The target is an RGS domain-containing protein from Percomorphaceae.

Target sequence: MFPLKIIFGFYWIQLEVLTWAQSLEVLLTNDYGLALFRHFLRSEFSEENLDFWLAVERFKRTRHLSKMAARAEKIYDEFVSTTAARQVNVDSSVREMTNQNLHLGANPASFQLAQDQIFGLMETDSYPRFLRSHLYTQLANQGT

Starting minibinder sequence: SENILIILELRKEIEKLLAEDTPENNKKLKEALKEVKAVIESSPEPSKEQKKLVNYINAKLKQRLHSARKKGDEDKIDLTKLQLKDVEQLKRMV

This is the structural model for those sequences.
């Protein structure tokens, strides 16, 4: 006989998994959802999209303005530049505007256009495939 | 050095091969990636030009994968995934 706490704990996990289908935002703000989605993106060779999005979220929360320029340069070099090791697929116009924004001085909005474009890319491409994946559907269907 | 010159020549060829996604160019790309691997293996340390070339190839192939997924071209998706696995090996080496 399973303890009542274990049964209710499993039920809450099942309900949580189902909420991930409400929006990409709900998925990305859940620690389990985020980890599972990262794993899915890795298997699809697009993990850099999520990691860029997360890096920008952390950058926006930079408390010390003196550190913003260095952090912005690191994000640009890793994800945005034409020579980036983990380049995300943004339009050339968005890449150039991001470069210009950084030359004018890094601020919390420096990557907003690029971040929005990559979020839209995940929302219209990877996220629907994740919801249809064996990885997600096995978890979503366990309690039914 | 001689390895740097070889990498620069390979880059010119690979840029040409990636400019047009044809079965002939994909066969040549597979052979070109073997040559890149050989140059990296024969080098005592990774060079800046080796890293730039591998990053360039990776970015272009990821763009192709995205386009193939939008079109639902399963054969192209499968081919590009195999190509990206080869490039991941090269990335680990540099």
């Amino acid at each position: 006989m399973f303890p009542l706490k274990i049964i209710f704990g499993f039920y809450w996990i099942q309900l949580e998994v189902l909420t991930w289908a409400q929006s990409l935002e709900v998925l990305l703000t859940n620690d389990y959802g985020l980890a599972l989605f990262r794993h899915f993106l890795r298997s699809e060779f697009s993990e850099e999209n999520l990691d860029f999005w997360l890096a920008v979220e952390r950058f926006k929360r930079t408390r010390h303005l003196s550190k913003m320029a260095a952090r912005a340069e690191k994000i640009y070099d890793e994800f945005v530049s034409t020579t980036a090791a983990r380049q995300v697929n943004v339009d050339s116009s968005v890449r150039e505007m991001t470069n210009q924004n950084l030359h004018l001085g890094a601020n919390p909005a420096s990557f907003q256009l690029a971040q929005d474009q990559i979020f839209g890319l995940m929302e219209t491409d990877s996220y629907p495939r994740f919801l249809r994946s064996h990885l997600y559907t096995q978890l979503a269907n366990q309690g039914t | 050095s001689e390895n740097i010159l070889i990498i620069l020549e390979l880059r010119k060829e690979i840029e040409k091969l990636l400019a047009e996604d044809t079965p002939e160019n994909n066969k040549k790309l597979k052979e070109a990636l073997k040559e890149v691997k050989a140059v990296i293996e024969s080098s005592p340390e990774p060079s800046k030009e080796q890293k730039k070339l591998v990053n360039y190839i990776n970015a272009k192939l990821k763009q192709r994968l995205h386009s193939a997924r939008k079109k639902g071209d399963e054969d192209k998706i499968d081919l590009t995934k195999l190509q990206l696995k080869d490039v991941e090996q090269l990335k680990r080496m540099v």

All structures and effects on binding described here come from computational prediction, not from measurement.

## Step 1: Glu88Tyr

Glu88, on the binder's helix 4, rests against Phe45 in a target loop and is replaced with tyrosine. Predicted binding is reduced, so the starting design stays. Tyr88 still meets Phe45, but the binder's Asn55 loses contact with target Ala84, and its His66 with target Asp125. The bulkier ring may nudge helix 3 out of position without offering anything in return.

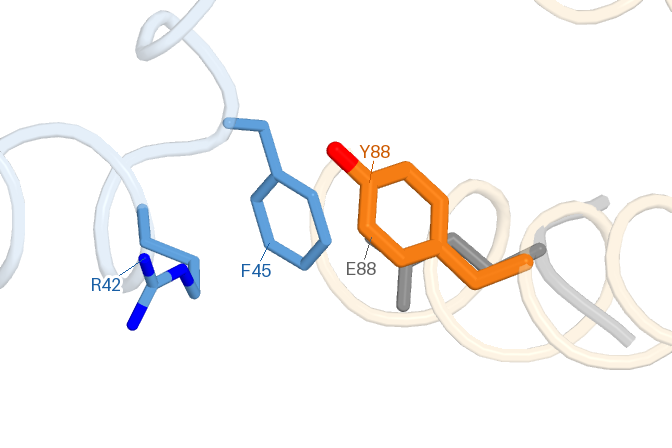
Glu88Tyr near target Arg42 and Phe45, with the old side chain in gray, the new one in orange and target residues in blue. In every panel, a dashed line is a polar contact in that particular model; a bond that most other predictions lack is treated as absent in the text.

## Step 2: Leu65Lys

Leu65 reaches the same target residue, Phe45, from helix 3, and here it becomes lysine. The calculation strongly disfavors this mutation, and it is dropped. The binder can no longer be placed reliably, so there are no new contacts to inspect. A plausible cause is the cost of partly burying a charge where leucine offered a nonpolar surface.

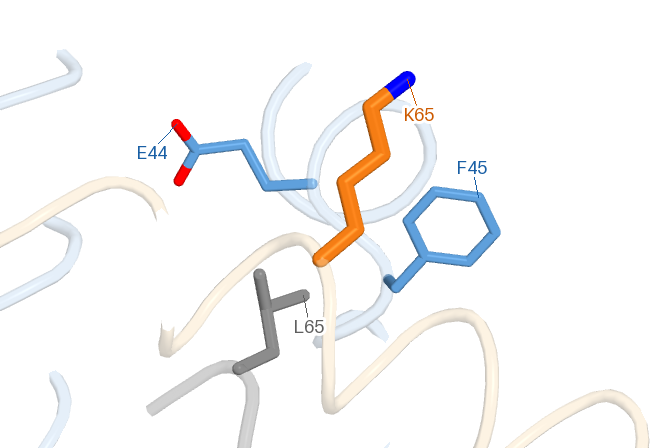
Leu65Lys overlaid on the earlier pose, beside target Glu44 and Phe45.

## Step 3: Lys91Gln

Lys91 on helix 4 hydrogen-bonds to the backbone of target Ala85 and is changed to glutamine. The predicted effect is positive, making this the best design so far. Gln91 keeps the backbone bond, while elsewhere binder Lys81 gains a salt bridge to target Glu44 and binder Leu65 comes away from Phe45. A neutral amide may supply the bond at a lower cost in shedding water than a charged amine. Gln91 is carried forward.

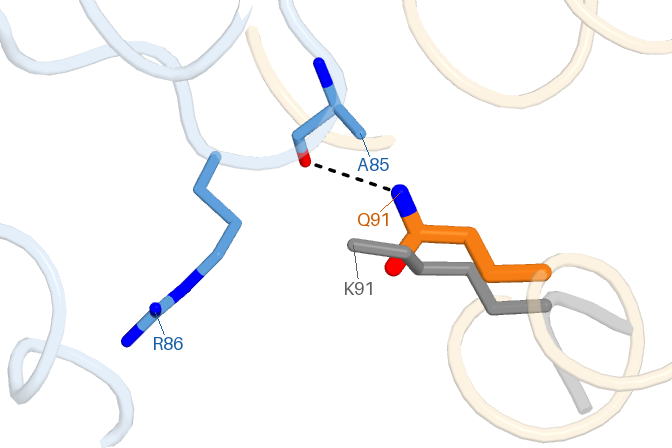
Lys91Gln next to target Ala85 and Arg86.

## Step 4: Asn58Ser and His66Ser

Two helix 3 residues become serine: Asn58, which only grazes target Ala85, and His66, which lies against target Leu121 and Asp125. The pair is predicted to be harmful and is not kept.

Neither serine holds a steady contact. Binder Leu65 returns to Phe45, but Asn55 loses its hold on target Thr83 and Ala84, and binder Lys62 loses its bond to the Phe45 backbone. Serine is probably too short to support the helix here, though either mutation could be responsible.

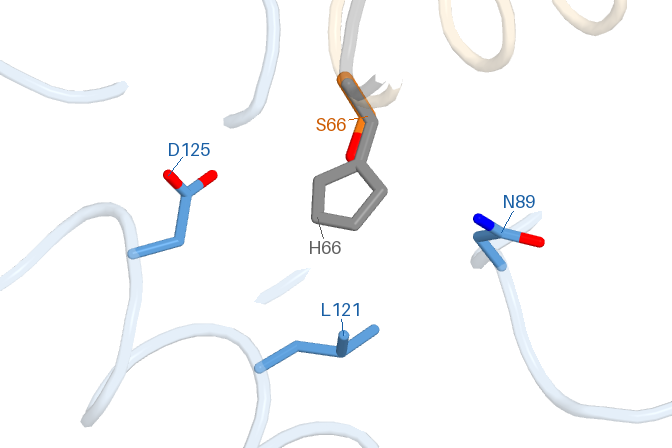
His66Ser with target Asn89, Leu121 and Asp125.

## Step 5: Gln63Ser and Gln91Val

Serine replaces Gln63 on helix 3, which brushes target Gln87 and Asn89, and valine replaces Gln91, the binder's link to the Ala85 backbone. Predicted binding is greatly reduced, no dependable complex emerges, and both glutamines stay. Valine's side chain cannot hydrogen-bond, which offers one explanation, but its effect cannot be separated from shortening residue 63.

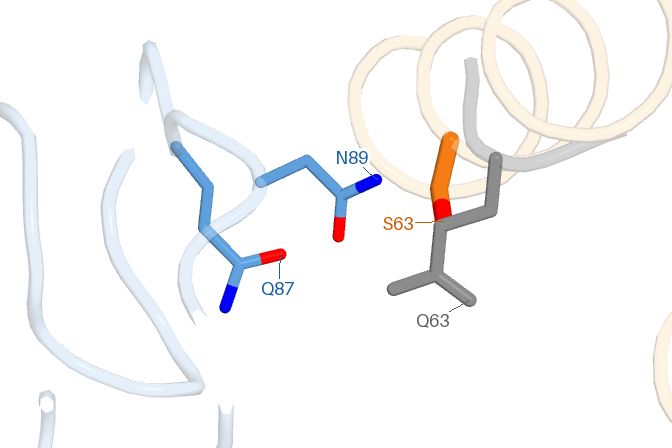
Gln63Ser near target Gln87 and Asn89.

## Step 6: Gln89Glu

The binder's Gln89, on helix 4, has no lasting contact with the target and becomes glutamate. Predicted binding is essentially unchanged. Glu89 also stays clear of the target, which is probably why the extra charge is tolerated. The best design so far keeps its glutamine.

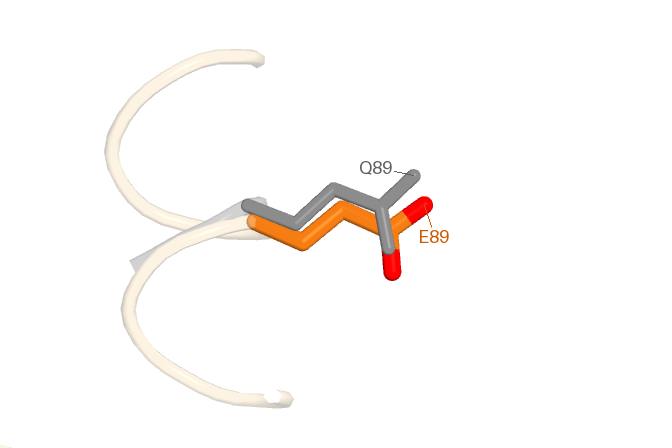
Gln89Glu, with no target residue close enough to draw.

## Step 7: Lys62Phe

Lys62 on helix 3 lies against target Phe45 and Glu48, hydrogen-bonding to the backbone of the first and forming a salt bridge with the second. This step substitutes phenylalanine. The predicted effect is strongly negative, with no credible binding arrangement, so lysine stays. An aromatic ring could in principle pack with Phe45, but it cannot replace either polar interaction, and those seem to matter more.

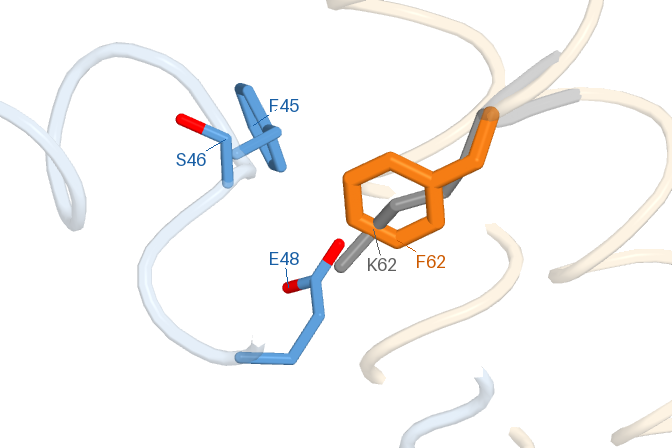
Lys62Phe superimposed on the earlier pose, with target Phe45, Ser46 and Glu48.

## Step 8: Arg69Lys and Lys81Asn

Arg69 on helix 3 becomes lysine, and Lys81 on helix 4 becomes asparagine. Both original residues form salt bridges with target Glu44. Arg69 also bonds to that residue's backbone and sits against the like-charged target Arg129, while Lys81 touches Phe45.

The combination is heavily disfavored by the calculation and is discarded, with the binder's placement left uncertain. Lysine keeps the charge at 69 but may miss arginine's bonding geometry, and asparagine gives up both charge and reach. Either could loosen the grip on Glu44.

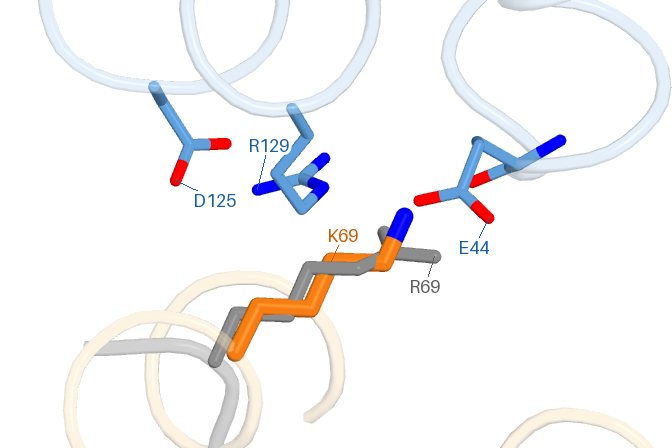
Arg69Lys on the earlier pose, near target Glu44, Asp125 and Arg129.

## Step 9: Thr22Asn and Asn55Lys

Thr22, in a binder loop with no stable target contact, changes to asparagine. Asn55 on helix 3, which bonds to the backbone of target Thr83 and nestles against Ala84 and Ala85, changes to lysine. Together they are predicted to be very harmful and are not retained. No trustworthy complex is found. Position 55 is the likelier cause, since a long charged chain may fit poorly where a compact amide meets the target loop, but it is not tested alone.

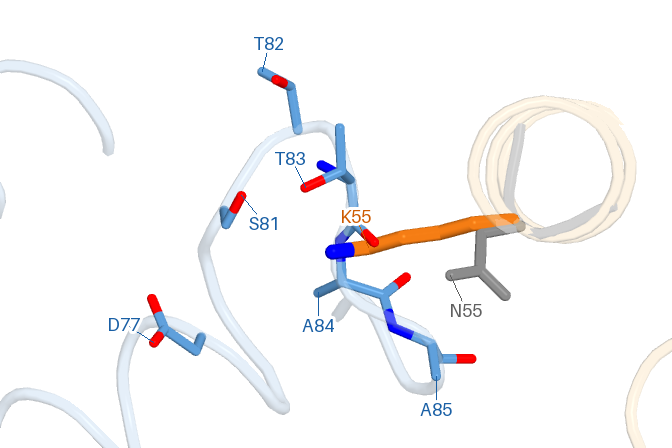
Asn55Lys on the earlier pose, with target Asp77 and Ser81 through Ala85.

## Step 10: Asn58Asp and Lys81Gly

Binder Asn58, in slight contact with target Ala85, becomes aspartate, and Lys81, which meets target Glu44 and Phe45, becomes glycine. Predicted binding is sharply reduced, leaving no well-defined complex, and neither mutation is kept. Glycine removes the salt bridge and packing and may destabilize helix 4. Aspartate brings a negative charge close to the target backbone, so it may share the blame.

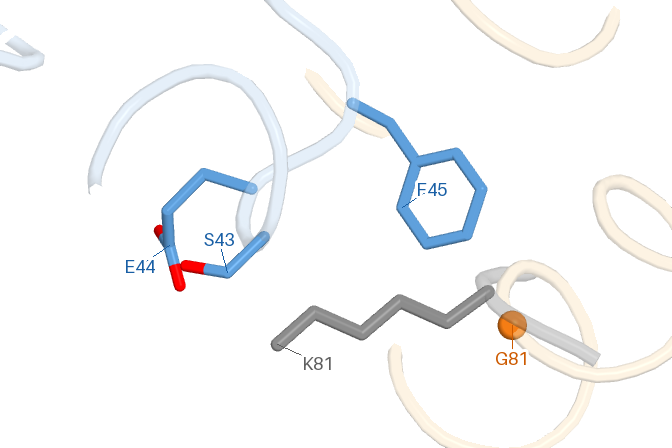
Lys81Gly overlaid on the earlier pose, by target Ser43, Glu44 and Phe45.

## Step 11: Arg69Asp

Binder Arg69, bonded to target Glu44 but also close to the positive target Arg129, is changed to aspartate. The calculation strongly disfavors the swap and cannot settle on a placement, so arginine remains. Any relief of repulsion from Arg129 appears to be outweighed at Glu44, where a short acidic side chain would lose the bonds and face a like charge.

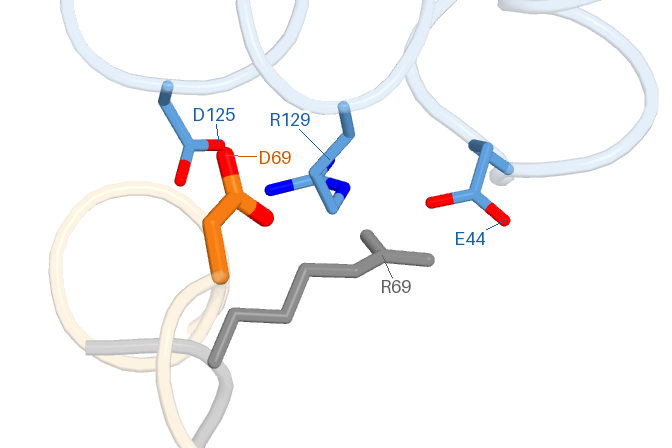
Arg69Asp on the earlier pose, with target Glu44, Asp125 and Arg129.

## Step 12: Glu88Asn and Gln91Ser

Two helix 4 side chains are shortened: Glu88, against target Phe45, to asparagine, and Gln91, bonded to target Ala85, to serine. The predicted effect is negative, and the pair is set aside. Asn88 only skims Phe45, Ser91 has no consistent contact, and binder Lys62 loses its bond to the Phe45 backbone. Both replacements are polar, so the problem is probably insufficient reach at one or both sites.

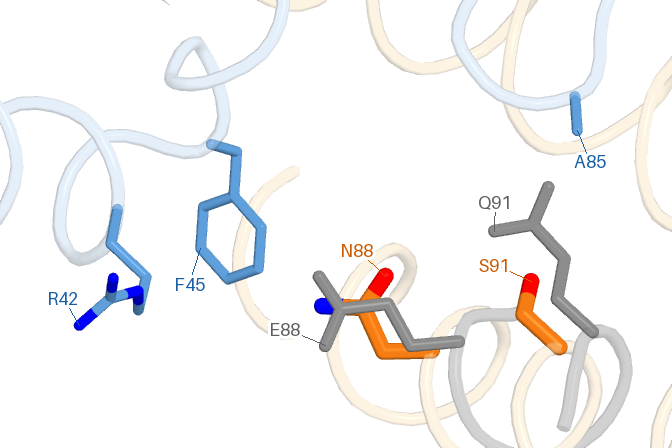
Glu88Asn and Gln91Ser with target Arg42, Phe45 and Ala85.

## Step 13: His66Arg and Gln91Ile

Arginine takes the place of binder His66, which contacts target Leu121 and Asp125, and isoleucine replaces Gln91 at the target's Ala85 backbone. Predicted binding is much reduced, and the best design so far stands.

Arg66 lies against target Asn89 instead, and Ile91 makes no steady contact. Binder Leu65 regains Phe45, but Asn55 lets go of target Thr83 and Ala84, and Ala59 of target Gln87. The binder seems to peel away from this loop, whether through the redirected arginine, the missing amide or both.

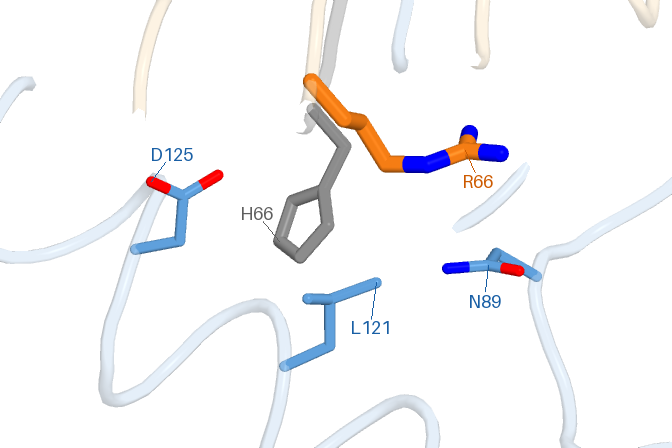
His66Arg among target Asn89, Leu121 and Asp125.

## Step 14: Ala59Gln and Leu84Asp

Ala59 on helix 3, which sits against target Gln87, becomes glutamine, while Leu84 on helix 4, which touches target Phe45, becomes aspartate. This is predicted to be highly harmful, gives no reliable pose and is not adopted. Aspartate is a poor substitute for leucine beside an aromatic ring, and glutamine may crowd a gap suited to alanine. Their separate effects are unknown.

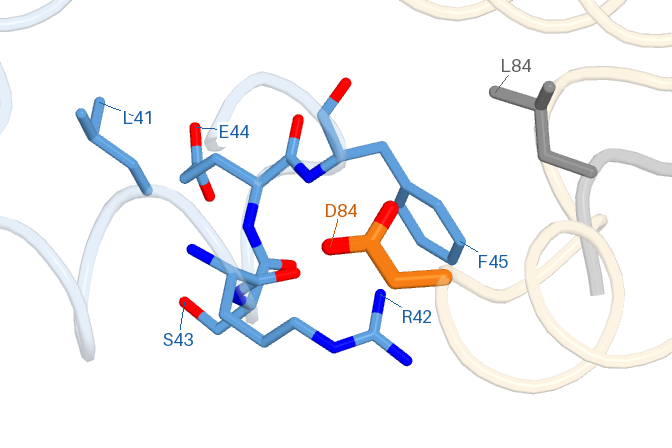
Leu84Asp on the earlier pose, alongside target Leu41 through Phe45.

## Step 15: Lys62Met

Methionine replaces binder Lys62, the partner of target Phe45 and Glu48. The predicted effect is severely negative, with no convincing complex, and lysine is retained. Methionine roughly preserves lysine's flexible shape but lacks its amine. Taken with Lys62Phe, this suggests that nonpolar packing is not enough here and that the salt bridge, the backbone bond or both are needed.

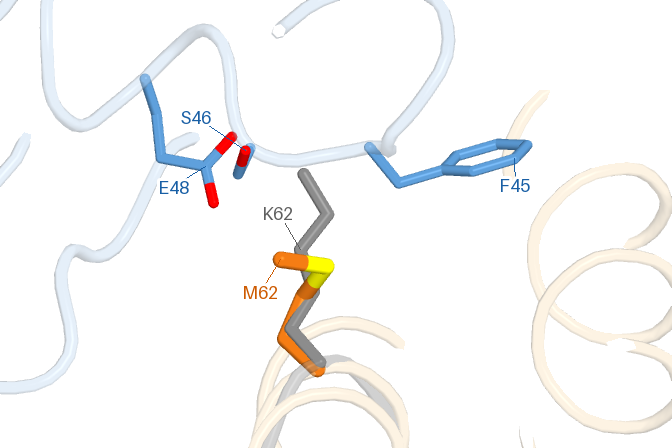
Lys62Met superimposed on the earlier pose, near target Phe45, Ser46 and Glu48.

## Step 16: Leu5Ala and Asp75Ser

Leu5 on helix 1 becomes alanine, and Asp75 on helix 4 becomes serine. Neither original residue has a persistent target contact. The pair is favored by the calculation and joins Gln91 in the best design so far. The new residues do not engage the target either, so the contacts do not explain the gain. An indirect effect on the binder's fold is possible, from either mutation.

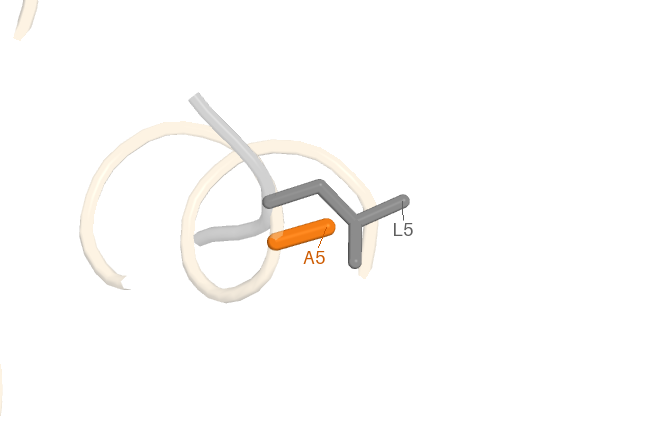
Leu5Ala, with no target residue near enough to show.

## Step 17: Gln63Thr

Binder Gln63, lightly touching target Gln87 and Asn89, is changed to threonine. Predicted binding is greatly reduced, so glutamine stays. The binder shifts on the target, and Thr63 just reaches target Thr124. Threonine is shorter, branched and less suited to a helix, which may disturb how helix 3 sits. Serine here was also part of a disfavored pair, consistent with glutamine mattering more than its faint contacts suggest.

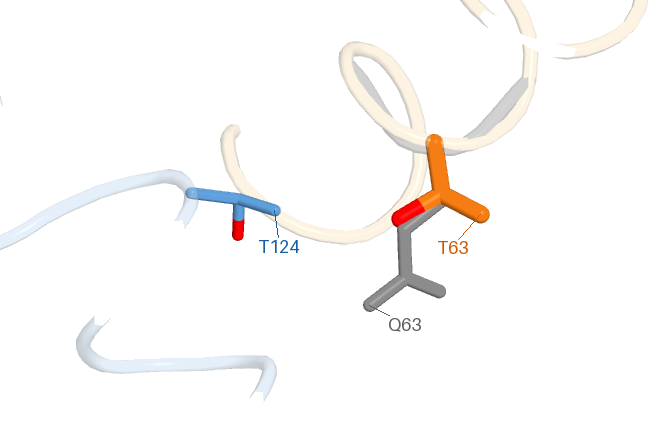
Gln63Thr near target Thr124, with the old binder overlaid on the new pose.

## Step 18: Lys85Glu

Lys85 on helix 4 leans on target Phe45 and is switched to glutamate. The mutation is strongly disfavored by the calculation and is left out. Glu85 holds no regular contact, the binder moves, and its Asn58 loses a hydrogen bond that the best design so far makes to the Ala85 backbone. Glutamate offers the ring less nonpolar surface and may be repelled by the target's acidic Glu44 and Glu48.

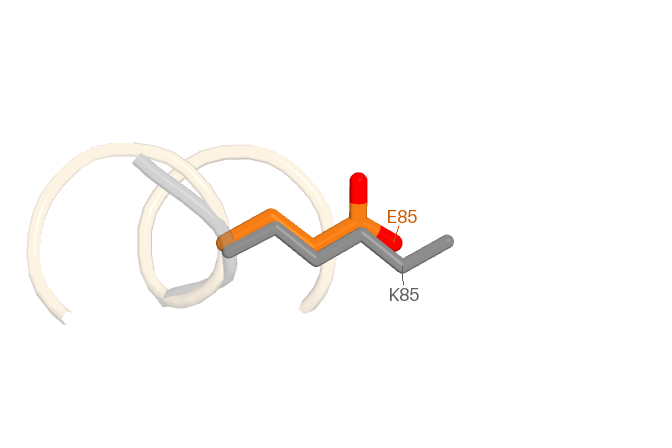
Lys85Glu with the old binder overlaid on the new pose and no target residue close enough to draw.

## Step 19: Ala59Ser and Lys85Met

Binder Ala59, against target Gln87, becomes serine, and Lys85, against target Phe45, becomes methionine. The pair is predicted to be very harmful and is rejected, with no secure placement to examine. Methionine could plausibly still pack with the ring, so the lost charge may matter, but a hydroxyl in the close contact at 59 could equally be responsible.

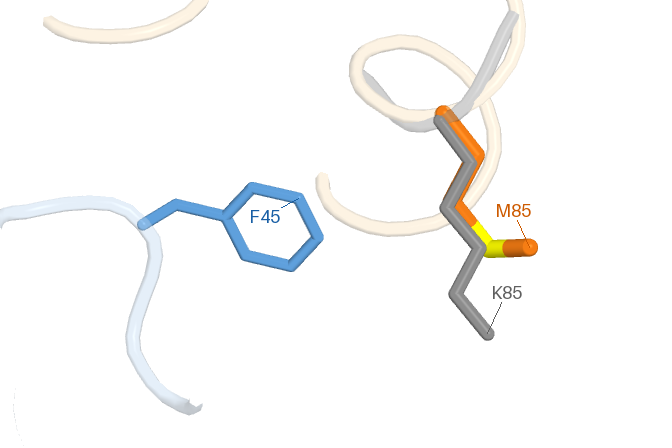
Lys85Met on the earlier pose, next to target Phe45.

## What this target wants from a binder

The best design overall comes from step 16 and carries Leu5Ala, Asp75Ser and Lys91Gln. Its predicted binding is greatly improved over the start, and its interface is modelled with confidence.

Final sequence: SENIAIILELRKEIEKLLAEDTPENNKKLKEALKEVKAVIESSPEPSKEQKKLVNYINAKLKQRLHSARKKGDESKIDLTKLQLKDVEQLQRMV

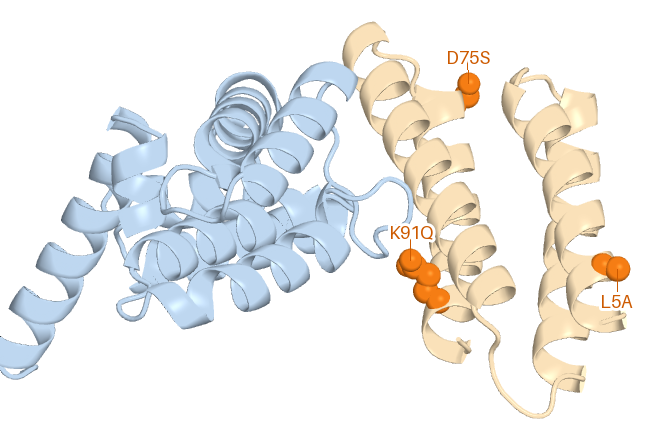
The whole final complex, with the target in pale blue, the binder in pale orange and side chains that differ from the start as orange spheres.

The predictions favor a binder that holds two target patches with helices 3 and 4. At the first, the binder's Lys81, Leu84, Lys85 and Glu88 surround target Phe45, apparently using leucine and the nonpolar stems of long charged side chains. Binder Lys62 and Arg69 bond to the backbones of target Phe45 and Glu44, respectively, and Lys62 also pairs with target Glu48. Long, positive hydrogen-bond donors are favored at both positions.

The second patch, the target loop from Thr83 to Gln87, appears to suit neutral amides. Binder Asn55 bonds to the Thr83 backbone, and Asn58 and Gln91 to that of Ala85. The binder's Lys52 rests on Thr83 and its small Ala59 on Gln87. Glutamine is preferred over lysine at 91 and over threonine at 63.

Single mutations argue against nonpolar residues at binder position 62, acidic ones at 69 or 85, lysine at 65 and tyrosine at 88. Paired mutations suggest, less directly, avoiding shorter side chains around Phe45 and keeping the amides that face the target loop.